The target was a FeoA-like domain from Pleurocapsales, part of a protein family associated with ferrous iron transport. Its binding site spread across several strands and their neighboring loops, and the binder was an antibody Fv.

Target sequence: MLVQTNIKELSMGSVATVVGFDKVYGGYIGKLLAKGLTPGTTFTVLNLTLPGSEIAIMLPEKIVKLSKPEVDALCIEEIKEEEV

Starting design: VH: DVQLQESGPSLVKPSQTLSLTCSVTGDSIINSMWSWIRKFPGNRLEYMGYVFDERIIFYNPSLKSRISITRDTSKNQYYLDLNSVTTEDTATYYCANIFKGYWGQGTLVTVSA VL: DIVLTQSPATLSVTPGNSVSLSCRASQSVLKYLHWYQQKSHESPRLLIKYADTLVSGIPSRFSGSGSGTDFTLSINSVETEDFGMYFCQQLLYLPFTFGGGTKLEIK

Here is the predicted structure of the unmutated complex.
Amino acid sequence: MLVQTNIKELSMGSVATVVGFDKVYGGYIGKLLAKGLTPGTTFTVLNLTLPGSEIAIMLPEKIVKLSKPEVDALCIEEIKEEEV
Amino acid sequence: DVQLQESGPSLVKPSQTLSLTCSVTGDSIINSMWSWIRKFPGNRLEYMGYVFDERIIFYNPSLKSRISITRDTSKNQYYLDLNSVTTEDTATYYCANIFKGYWGQGTLVTVSA
Amino acid sequence: DIVLTQSPATLSVTPGNSVSLSCRASQSVLKYLHWYQQKSHESPRLLIKYADTLVSGIPSRFSGSGSGTDFTLSINSVETEDFGMYFCQQLLYLPFTFGGGTKLEIK
């Protein structure tokens, strides 16, 4: 189920999977790949309110900061909790 | 090679603030996640929170109003402050980097009148 | 919070036999699960990271498996130094919760 396509619509602690990239921001795809954000990668949102509209996320082995254009280039699918 | 060492008082009275220091040697605390974890009598572990930098911090909601985690990069140390303690806060406190698998030796803090 | 349920609470084994320890999550944590050993008066020791990856320096008799909600730590041919507590921890959803532990003891 596609819930959201933009990290900024998530909340702190949300978990999502990279599903692809927006070619409008094609110049930032290489940066995202170098940071480990490949399709199928799972990440957790750590901070949505950094200065300059940066976002901090957690990958399996590292924490990365994403700039606003990197965020805009990233297509994601949220993994929702289904039970209480 | 990399060592984490907790330091601070072993006895704290109820309603006081528990303050601990984690000294890290062999690695820089910059650009990594540094956690506090405690183990209660009876072997229950609780993740208390982390600091990455001054803006990327997490506190377990069960402790949010009482907990503060800070760091001093010039000393390569990070800190736990837990306010308004009760006897239920008696535990062994660990500093840790859970992604790299580094743990301190732990320090027992007893909260007793 | 994600609840991790470890079973059994206590496992008695004769050295040389093999055992399996279970960790079940209240919802999927994918493969974001670590296994620790903790002996008396020691800090936790990371054995297995991300469900199935053996940490450098840990004996090969330890292995991990599973994904989603069901995880297993296996110890082939238990040695006397293996007795102690074993904990699982999930690292996907904050707070990064721990299981209640399994005590491995000599039979």

All structures and binding effects here were model predictions, and experiments might show something different. Numbering runs sequentially along each chain; binder residues carry a VH or VL label, and unlabeled residues belong to the target.

At the start, VH M33 and VH F52 rested against I63, VH I56 sat among L46, L50 and A56, and VH D53 formed a salt bridge with K65. VH F99 and VL F96 both met M58. Other VL residues covered V15, T42, T44, P60 and E81. Each variant was built from, and compared with, the best design so far, called the working design.

The VH R55->Y variant was predicted to bind more strongly than the starting design. In CDR-H2, the arginine had made a backbone hydrogen bond to N47 and leaned against L50 and P51, and tyrosine preserved all of that. An aromatic ring plausibly suited the nonpolar leucine and proline better than a flexible, charged side chain did. The mutation entered the working design.

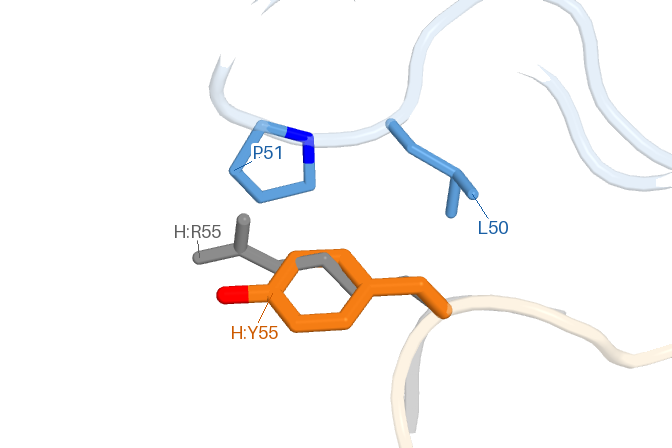
VH R55->Y beside L50 and P51, with the old side chain in gray, the new one in orange and target residues in blue. These views use one predicted model apiece and draw its polar contacts as dashes; the discussion ignores those that don't recur across predictions.

With VH I56->V swapped in, the modelled binding ended up much like that of the working design. Valine, one carbon smaller, still reached L46, L50 and A56 from CDR-H2, suggesting that either branched hydrophobic residue could serve this patch. Isoleucine stayed.

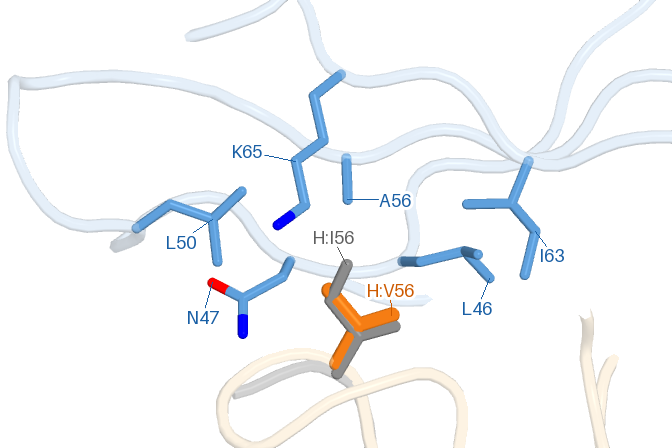
VH I56->V among L46, N47, L50, A56, I63 and K65.

The VH F52->W + VL L92->Y variant bound far worse, according to the prediction. The phenylalanine had touched I63, while the CDR-L3 leucine had touched V15 and made a backbone hydrogen bond to T44. The variant could not be placed reliably on the target, so its contacts were unknown. Either larger side chain might have crowded the interface, but their effects could not be separated, and both were dropped.

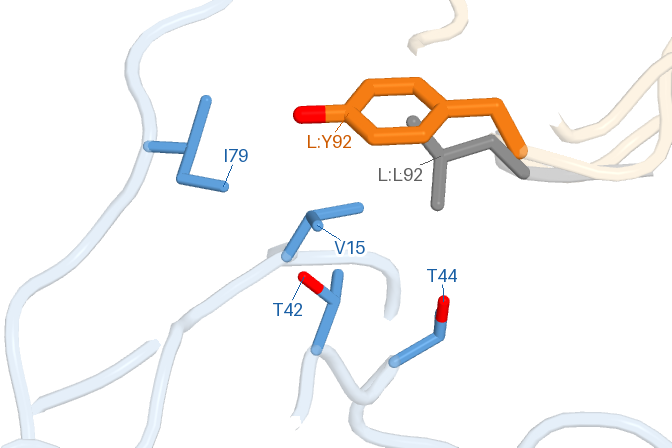
VL L92->Y, overlaid on the earlier design's pose, near V15, T42, T44 and I79.

The computed call for VH S32->D was a gain. Neither serine nor aspartate held a lasting contact with the target from this CDR-H1 position, although VH F99 in CDR-H3 newly settled against K62. The effect may have been indirect, through loop shape or the added negative charge, but the contacts did not establish a cause. Aspartate was carried forward.

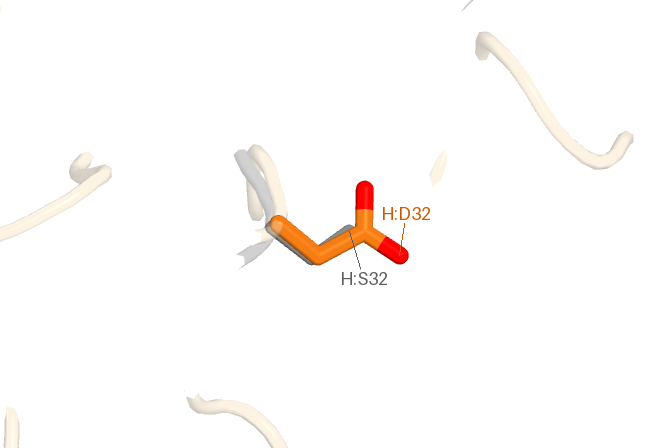
VH S32->D, with no target residue close enough to draw.

It seemed from the modelling that VL Y32->H bound more strongly than the working design. The CDR-L1 tyrosine had lain against T42 and P60, whereas histidine packed only against T42. A smaller polar ring may have fitted more comfortably here, though the lost contact did not itself explain the gain. Histidine was kept.

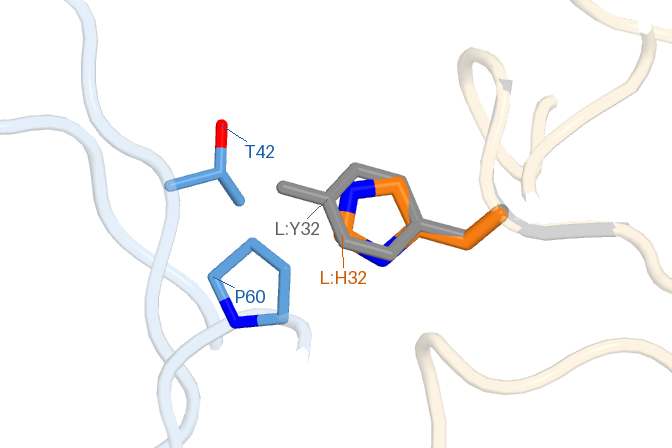
VL Y32->H next to T42 and P60.

Swapping in VH F52->Y + VH D53->E left predicted binding about where it was. Tyrosine took over the contact with I63, and glutamate maintained the salt bridge to K65. The pair preserved an aromatic ring beside an acid in CDR-H2, which probably explained the tolerance. Neither mutation was adopted.

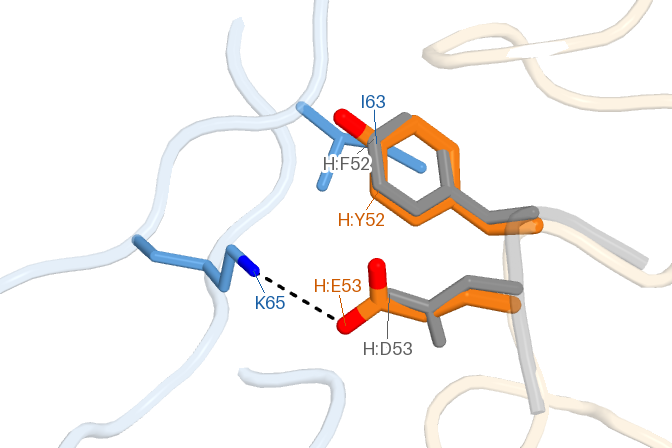
VH F52->Y + VH D53->E with I63 and K65.

The VH I56->V + VL F96->L variant was expected to bind better. Valine again held L46, L50 and A56, while the CDR-L3 leucine gave up phenylalanine's contact with M58. Elsewhere, VH Y50 shifted from L46 to I63, and VL Y93 came away from E81. Since the valine alone had been neutral in an earlier background, the benefit plausibly came from the leucine or the combination, perhaps by letting the interface resettle. Both mutations joined the working design.

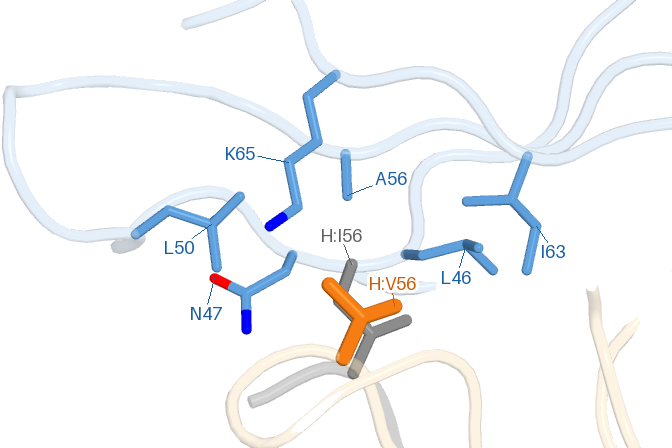
VH I56->V surrounded by L46, N47, L50, A56, I63 and K65.

For VL D52->T, the predicted call was no change. This CDR-L2 position had no persistent target contact with either side chain, so removing its charge apparently mattered little. The working design kept aspartate.

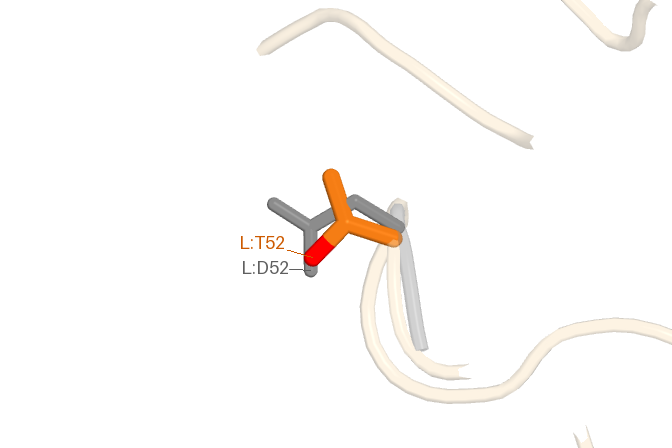
VL D52->T, with no target residue within drawing range.

The VH N31->D + VL D52->T variant seemed, by prediction, to bind about as strongly as the working design. It added an acid to CDR-H1 and removed one from CDR-L2, but neither position engaged the target consistently before or after. The pair was set aside.

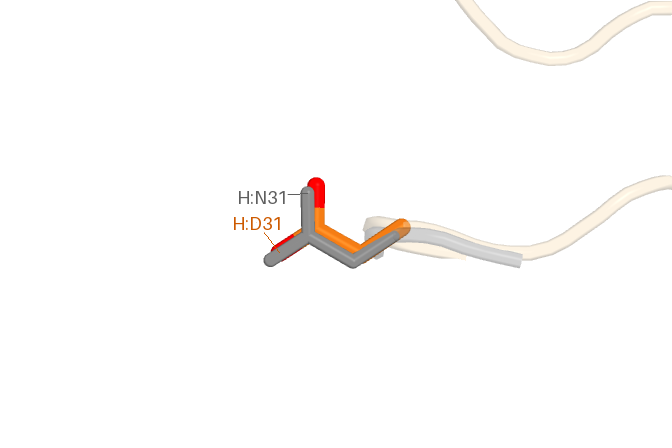
VH N31->D, with no target residue near enough to appear.

With VH F52->G + VL L94->Q, the Fv ended up a far weaker binder in the model. Glycine removed the ring that had met I63, while the CDR-L3 glutamine only grazed G13, T44, V45 and L46, where leucine had grazed L46. VH Y50 also lost I63 and VH V56 lost L50, although VH M33 picked up M58. Loss of aromatic packing was the likelier cause, but glutamine could have contributed. Neither was retained.

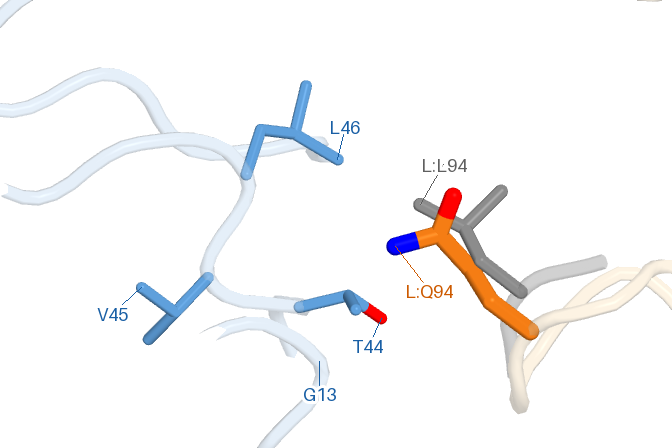
VL L94->Q near G13, T44, V45 and L46.

The VH Y50->V variant was predicted to bind worse. Tyrosine had reached I63, but valine found no stable partner, and VH F99 lost its contact with K62. New contacts from VL Y50 to E61 and from VL L94 to T44 apparently did not compensate. Valine was probably too short to reach the hydrophobic surface, and tyrosine remained.

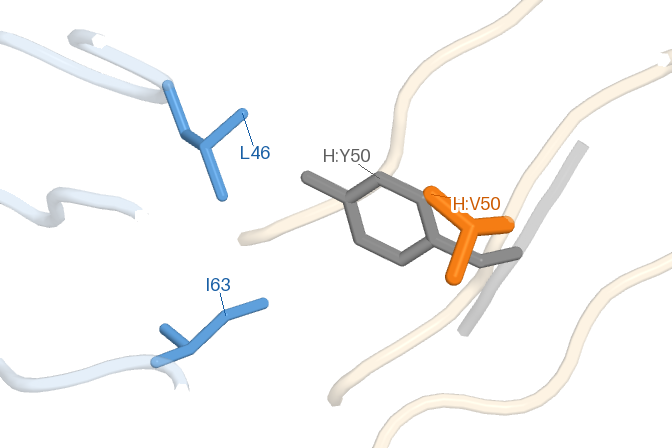
VH Y50->V alongside L46 and I63.

The computed verdict on VL L91->I was no change. Both isomers merely brushed M58 from CDR-L3, so moving the side chain's branch point probably altered little at the interface. Leucine stayed in place.

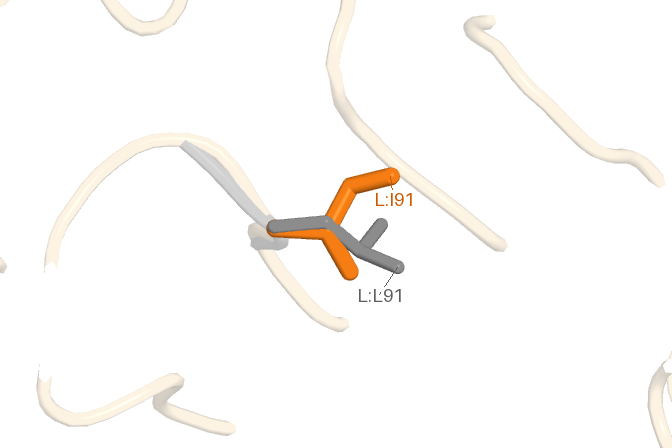
VL L91->I, with no target residue close enough to be shown.

The model suggested that VL H32->V + VL K49->N bound less strongly than the working design. By then the histidine only skimmed T42 and P60, and valine made no regular contact. The framework lysine had formed a salt bridge with E61, which neutral asparagine could not replace. Losing that charge pair was a reasonable explanation, though neither mutation was tested alone. Both were discarded.

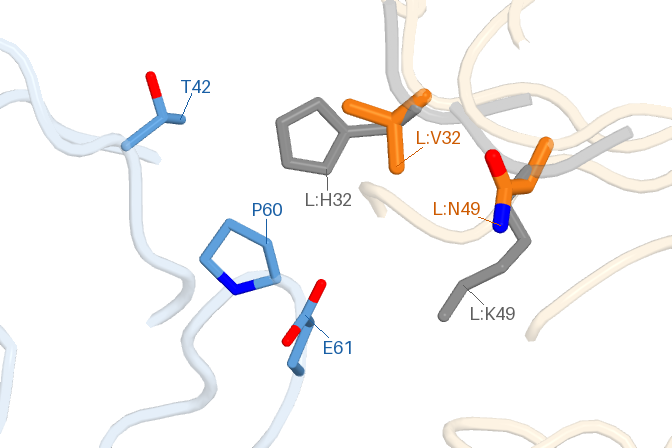
VL H32->V + VL K49->N with T42, P60 and E61.

Putting in VL Y93->T gave predicted binding much like the working design's. The CDR-L3 tyrosine had rested on V15, which the smaller threonine scarcely reached. Close packing by a ring therefore seemed dispensable here, but the mutation was not taken forward.

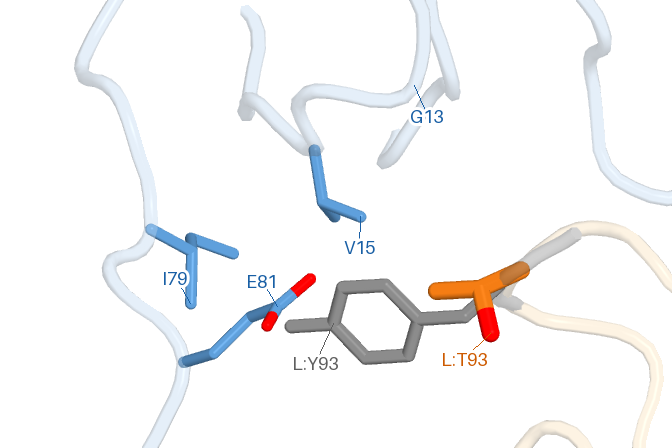
VL Y93->T near G13, V15, I79 and E81.

The VH V56->K variant was computed to bind far worse. Valine had nestled among L46, L50 and A56; lysine kept L50 but traded the others for N47. Around it, VH Y50 moved from I63 to L46, VH F99 lost P60, VH F52 met K65 and VL L94 met G13. A long, charged side chain likely could not occupy the nonpolar patch that had accepted both isoleucine and valine. Valine was retained.

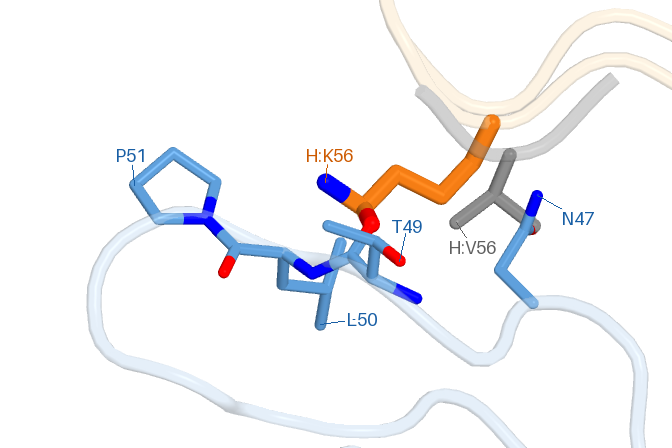
VH V56->K, with the old binder overlaid on the new pose, near N47, T49, L50 and P51.

The modelled call for VL Y93->F was no change. Phenylalanine kept V15 and added E81, while VL I2 also reached E81 and VL Q27 hydrogen-bonded to the backbone of E82. VH Y50 exchanged I63 for L46. As with threonine, the position seemed tolerant, and the extra contacts near the target's tail brought no net benefit. Tyrosine stayed.

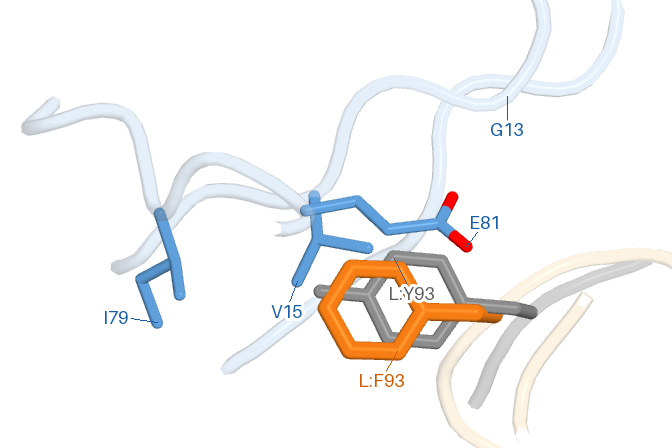
VL Y93->F beside G13, V15, I79 and E81.

The best design overall carried VH S32->D + VH R55->Y + VH I56->V + VL Y32->H + VL F96->L. It was predicted to bind far better than the start, with a confidently modelled interface.

Final design: VH: DVQLQESGPSLVKPSQTLSLTCSVTGDSIINDMWSWIRKFPGNRLEYMGYVFDEYVIFYNPSLKSRISITRDTSKNQYYLDLNSVTTEDTATYYCANIFKGYWGQGTLVTVSA VL: DIVLTQSPATLSVTPGNSVSLSCRASQSVLKHLHWYQQKSHESPRLLIKYADTLVSGIPSRFSGSGSGTDFTLSINSVETEDFGMYFCQQLLYLPLTFGGGTKLEIK

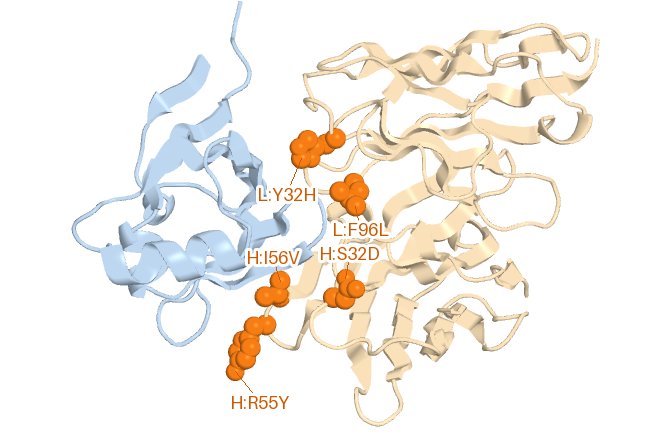
The whole final complex, with the target in pale blue, the binder in pale orange and side chains that differ from the start as orange spheres.

Against this target, the predictions favored hydrophobic packing flanked by matched charges. VH M33, VH Y50 and VH F52 gathered around I63, while VH F99 spanned M58 and P60 through I63. The preferred side chains were tyrosine at VH 50, phenylalanine or tyrosine at VH 52, tyrosine over arginine at VH 55, and valine or isoleucine at VH 56. An acid at VH 53 paired with K65, and lysine at VL 49 paired with E61. VL L30, VL Y50 and VL L92 extended the interface across T42, P60, V15 and T44.

The predictions also favored aspartate at VH 32, histidine at VL 32 and, alongside VH V56, leucine at VL 96, though none added a direct contact. VL 52, VL 91 and VL 93 tolerated the substitutions tried. They argued against lysine at VH 56 and a short side chain at VH 50. On the less certain evidence of paired mutations, they also discouraged glycine or tryptophan at VH 52, a bulky ring at VL 92, and giving up the salt bridge to E61.